A binder at this site has to cover hydrophobic side chains, several of them methionines, while also satisfying charged neighbors and the polar backbone of a strand. The site spans helices and strands of an ABM domain-containing protein from Pseudoteredinibacter, and the binder is a nanobody.

Target: MQNSVIELVTFRCKDGVSQDAMTKTANAMEAFLHSQNGFIYRSLSRDEDDVWHDIIYWQTQEAAKQAGENFMRDAQCQDMMAHIDPKSVRMRHMQACSEIISCES

Starting nanobody: QVQLVESGGGLVQAGGSLRLSCGASGTDSFIIEMGWYRQASGKQRELVASILYFGLIDYADSVKGRFTISRDNAKNTVYLQMNSLKPEDTAVYYCKAIAQESVRREEYWGQGTQVTVSS

Numbering is sequential along each chain, without an antibody scheme. All structures and outcomes here come from computation, with nothing measured. Each trial makes substitutions in the parent, meaning the best nanobody so far.

What does F to I at position 30, in CDR1, do? Predicted binding is much weaker. The parent's phenylalanine rests against target Q61, K65 and H93, and isoleucine keeps only the last two, perhaps for lack of reach. Binder Y59 also loses its backbone hydrogen bond to target K87.

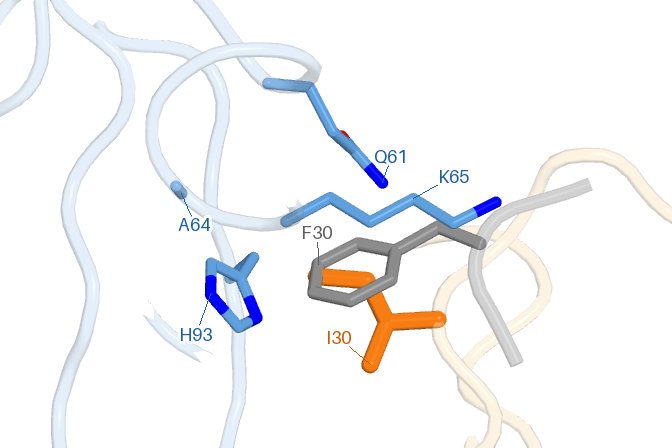
F to I at position 30, with the old side chain gray, the new one orange and target Q61, A64, K65 and H93 blue. In every panel, a dashed line is a polar contact in that particular model; a bond that most other predictions lack is treated as absent in the text.

How does CDR2 respond to L to V at position 52, L to G at position 56 and Y to W at position 59? The calculation strongly disfavors the set. The leucines had covered target M81, P86, V89 and M91. Now the nanobody sits differently, with its V52 against target R73, its G56 grazing target E69 and its W59 lacking a steady partner.

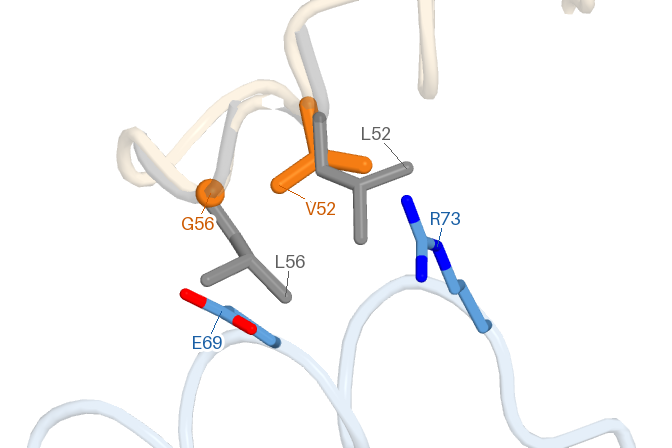
L to G at position 56 and L to V at position 52 near target E69 and R73, with the parent laid onto the new pose.

What about D to F at position 28, F to L at position 30 and S to Y at position 102? This is a far poorer predicted binder. In CDR3, Y102 gains contact with target Q95, but binder F28 finds no steady partner and L30 misses target Q61. Binder I32 and L52 also slip off target M91.

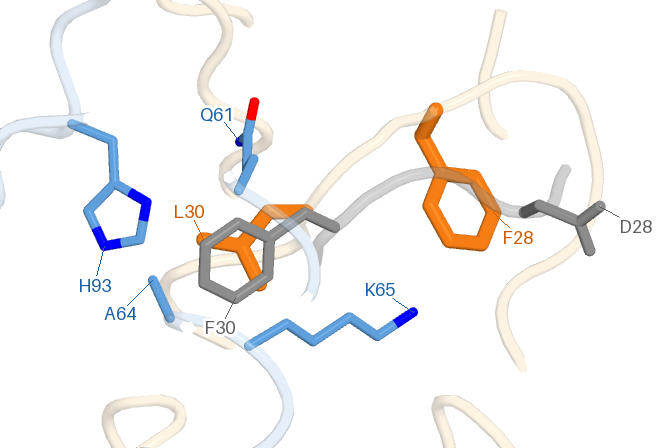
F to L at position 30 and D to F at position 28, with target Q61, K65 and H93.

What follows from F to Y at position 54, in CDR2? It is predicted to impair binding severely. The parent's ring lies among target G68, F71, M81 and M91, whereas the variant cannot be placed reliably. A likely reason is the cost of burying a hydroxyl in nonpolar surroundings.

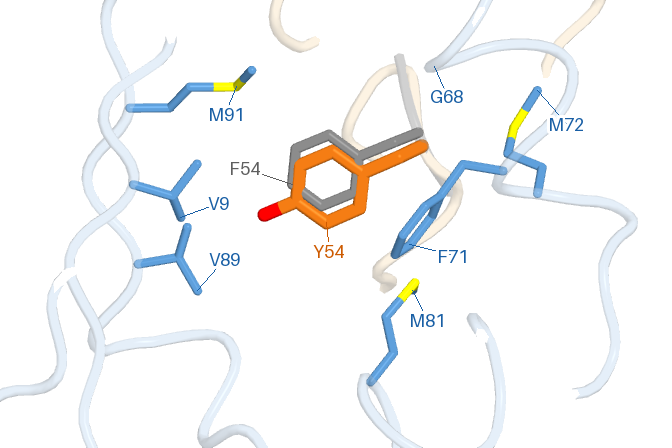
F to Y at position 54, among target G68, F71, M81 and M91.

How do I to G at position 32 and V to L at position 103 fare? They are predicted to diminish binding greatly. Binder L103 settles against target Q95, but glycine gives up most of the isoleucine's contact with target M91. The hydrogen bond from binder R105 to that methionine's backbone goes too.

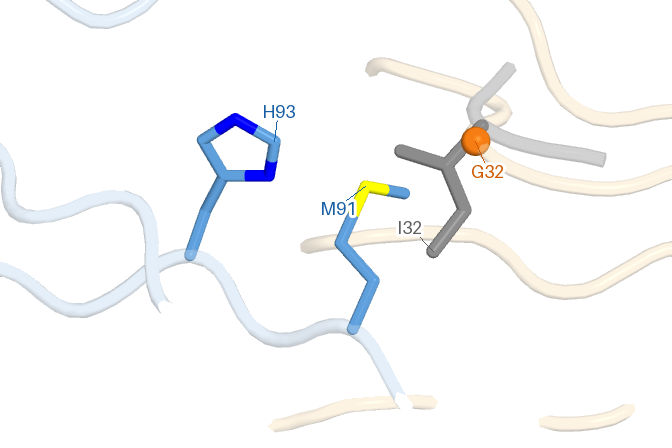
I to G at position 32, beside target M91 and H93.

What comes of I to K at position 32 with D to N at position 58? Predicted binding is about the same, and the parent stays. Lysine still leans on target M91 and adds a hydrogen bond to H93, though binder R105 loses its own bond. Asparagine gives up the salt bridge to target K87, but binder D61 takes it over, so gains and losses may cancel.

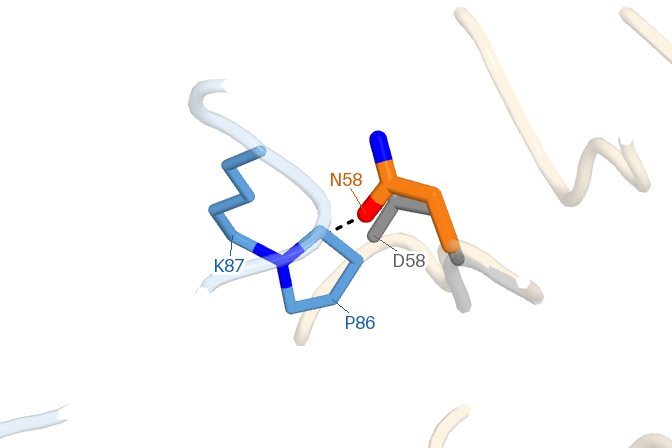
D to N at position 58, beside target P86 and K87.

What is the effect of F to L at position 54? The variant is heavily disfavored by the calculation. No dependable pose emerges, which suggests that hydrophobicity alone cannot replace the ring's fit against target G68, F71, M81 and M91.

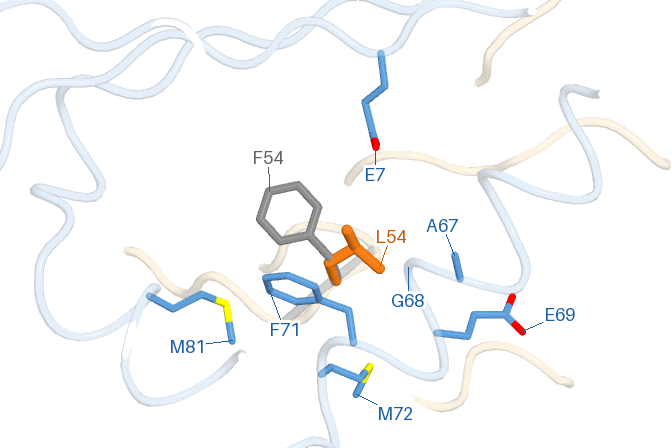
F to L at position 54, laid onto the parent's pose near target G68, F71 and M81.

Where do Y to N at position 53, Q to D at position 100 and E to D at position 106 lead? Predicted binding is stronger, and this becomes the parent. Asparagine only brushes the target, giving up tyrosine's packing and its hydrogen bonds to target E7 and H93. Binder D100, however, keeps the bond to target H93's backbone and adds bonds to its side chain and to Q61, which binder S102 now bonds as well. Position 106 has no steady contact either way. The richer CDR3 network may explain the gain, but no substitution is tested alone.

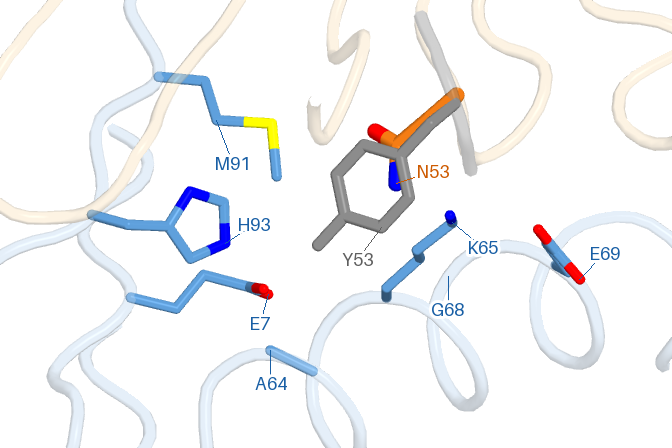
Y to N at position 53, with target E7, K65, G68, M91 and H93.

How does this parent take F to Y at position 30, D to L at position 58 and E to L at position 101? Predicted binding is far weaker. With no trustworthy pose, the cause is uncertain, although the set adds a hydroxyl to the ring beside target A64 and removes the charge paired with target K87.

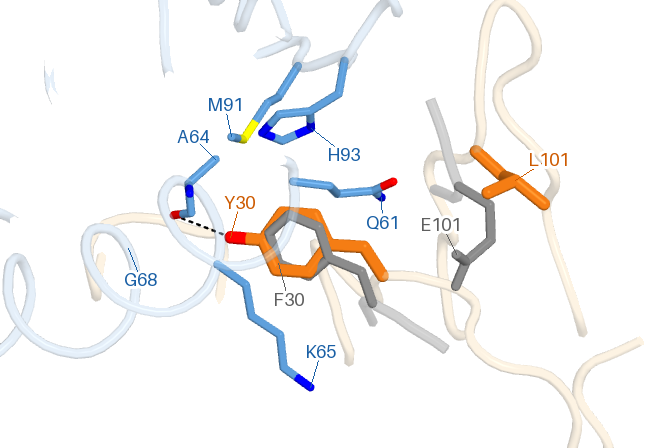
F to Y at position 30 and E to L at position 101, near target Q61, A64, K65 and H93.

And F to Q at position 30 with L to Y at position 56? The pair is predicted to impair binding sharply. Both put polar groups where nonpolar side chains had packed, around target A64 and M81 respectively, but the resulting complex is too uncertain to interpret.

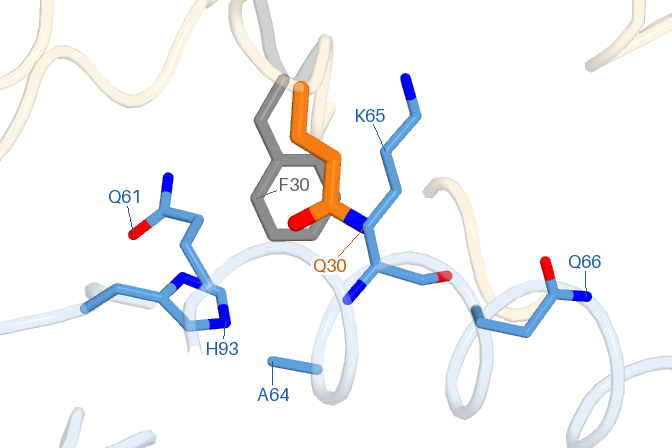
F to Q at position 30, laid onto the parent's pose near target Q61, A64, K65 and H93.

What happens with F to Y at position 54, L to F at position 56 and S to D at position 102? The result is a much poorer predicted binder, with no settled pose. Larger side chains may crowd target M81, and the serine that bonded target Q61 is gone. Tyrosine at 54 was already strongly disfavored alone.

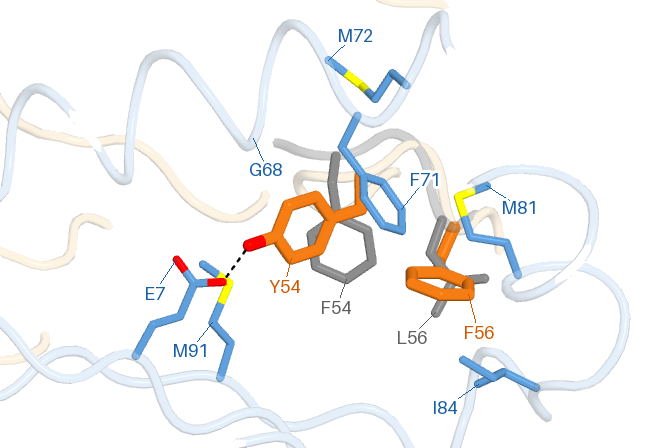
F to Y at position 54 and L to F at position 56, among target F71, M81, I84 and M91.

What do L to I at position 52, I to T at position 57 and D to P at position 58 bring? The calculation disfavors them by a wide margin. The first two keep their contacts with target V89 and, faintly, P86. Proline loses the salt bridge to target K87, and although binder D61 supplies another, binder Y59's backbone bond to that lysine disappears. Proline's rigidity may distort this stretch.

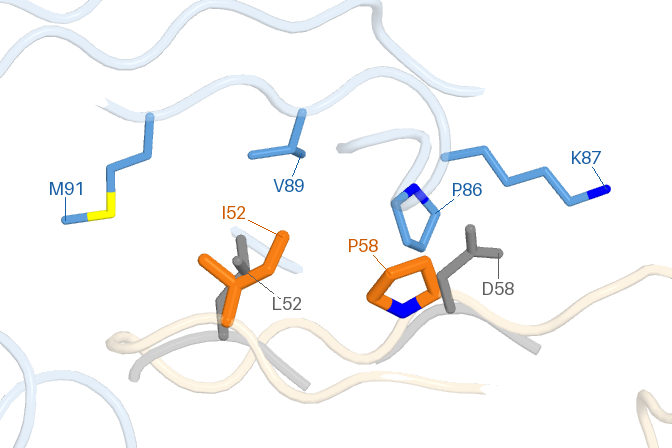
D to P at position 58 and L to I at position 52, with target P86, K87 and V89.

How about L to Q at position 56 with R to L at position 105? Predicted binding drops steeply, and the nanobody's placement is unclear. In the parent, L56 covers target M81, P86 and V89, while R105 bonds the backbone of target M91. Reversing the polarity at either spot could be responsible.

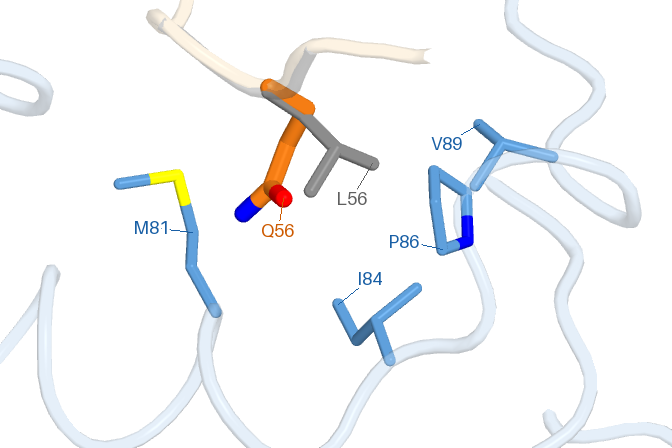
L to Q at position 56, laid onto the parent's pose near target M81, P86 and V89.

What does N to I at position 53 change? It is predicted to diminish binding. Isoleucine presses against target K65, E69 and M91, where asparagine had only skimmed the surface. The added contacts do not explain the loss.

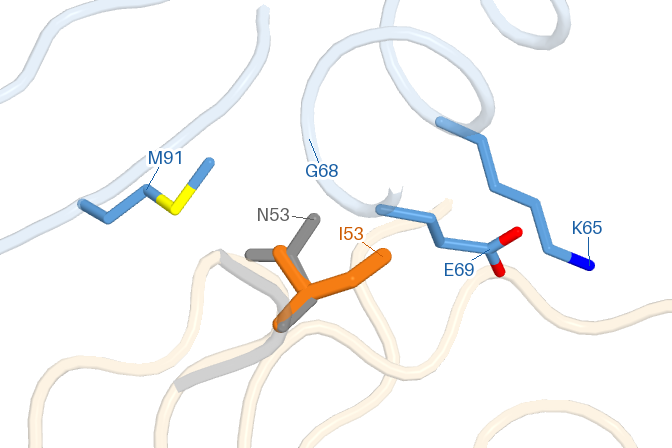
N to I at position 53, with target K65, G68, E69 and M91.

What results from F to M at position 30 and E to D at position 101? Together they are predicted to boost binding, and both are carried forward. Methionine keeps the ring's contacts with target Q61, A64, K65 and H93, plausibly because it is long and flexible, while position 101 still only grazes target Q61. Binder D100 leaves target R92, but binder S102 gains contact with target H93 and a backbone-to-backbone hydrogen bond with Q95. The credit cannot be divided between the substitutions.

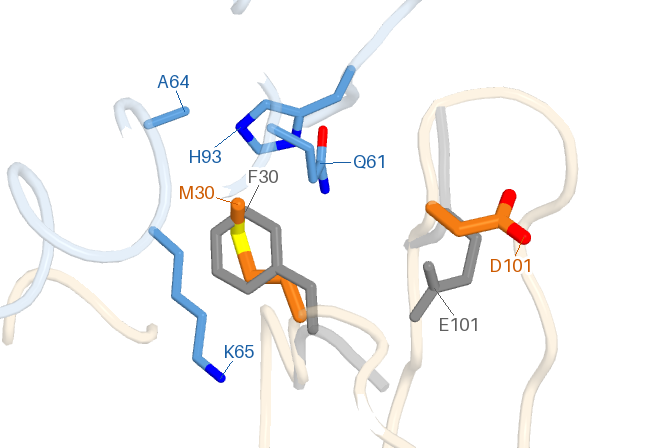
F to M at position 30 and E to D at position 101, near target Q61, A64, K65 and H93.

How do F to I at position 54 and D to W at position 58 compare with this parent? They make a poorer predicted binder. Isoleucine touches the same target residues as phenylalanine, and tryptophan still lies against target P86 and K87. The salt bridge and binder Y59's backbone bond to that lysine are both lost, however, which may contribute.

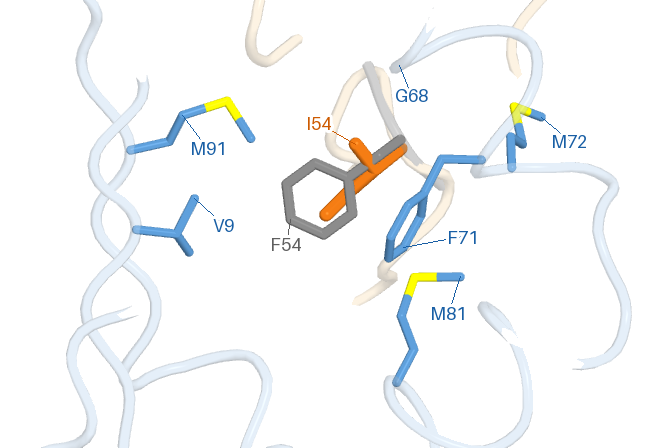
F to I at position 54, among target G68, F71, M81 and M91.

What about R to Q at position 105, in CDR3? It is favored by the calculation and joins the parent. Glutamine hydrogen-bonds to the backbone of target M91 just as arginine did, so the contacts leave the gain unexplained. One possibility is that a neutral side chain sits more comfortably near target R92.

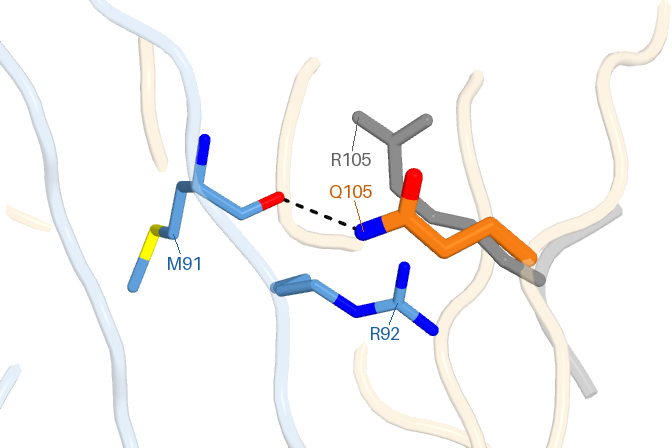
R to Q at position 105, beside target M91 and R92.

What follows from N to S at position 53, G to F at position 55 and Q to M at position 105? Predicted binding is much weaker. Serine meets target M91, and the new ring covers target F71, M72 and M81, but apparently displaces binder F54 from F71 and M81. Methionine rests on target R92, and the backbone hydrogen bond to M91 is lost.

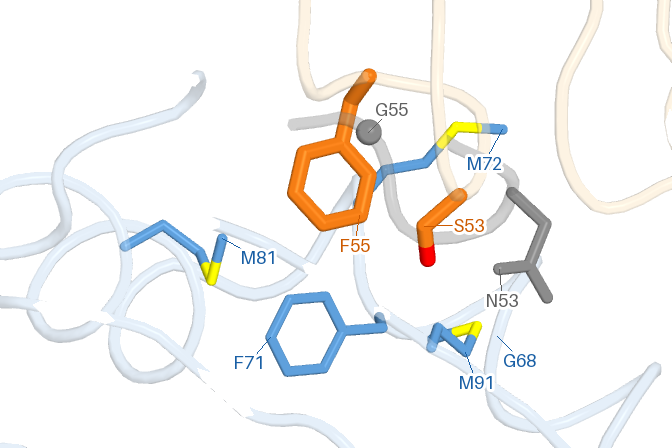
G to F at position 55 and N to S at position 53, with target F71, M72, M81 and M91.

The best design overall carries M30, N53, D100, D101, Q105 and D106. Its predicted binding is far stronger than the starting nanobody's, and its interface is modelled with confidence.

Final nanobody: QVQLVESGGGLVQAGGSLRLSCGASGTDSMIIEMGWYRQASGKQRELVASILNFGLIDYADSVKGRFTISRDNAKNTVYLQMNSLKPEDTAVYYCKAIADDSVRQDEYWGQGTQVTVSS

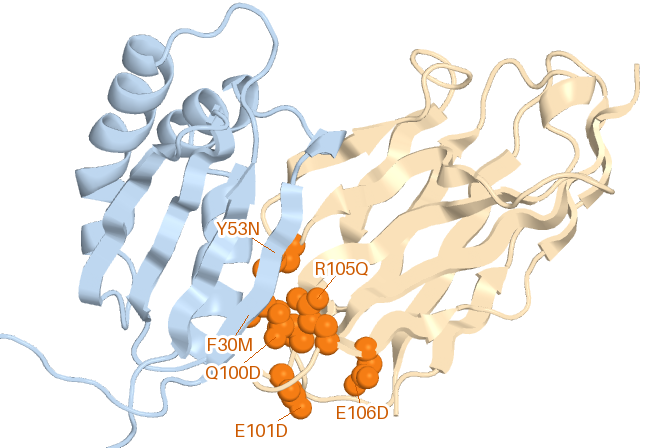
The final complex, with the target pale blue, the binder pale orange and the side chains that differ from the start as orange spheres.

The predictions favor a hydrophobic center in which binder F54 meets target G68, F71, M81 and M91, flanked by the binder's aliphatic I32, L52 and L56. At binder position 30 they favor a nonpolar side chain that reaches target Q61, such as methionine or phenylalanine, and at 53 a lightly touching asparagine over isoleucine.

Around that center they favor polar contacts. Binder D58 and the backbone of Y59 hold target K87. In CDR3, short polar D100 and S102 bond target Q61, H93 and Q95, while neutral Q105 bonds the backbone of target M91. The predictions argue against isoleucine at 30 and tyrosine or leucine at 54. Less certainly, since these come only in combinations, they also discourage glycine at 32, a competing ring at 55, replacement of L56, proline at 58 and nonpolar side chains at 105.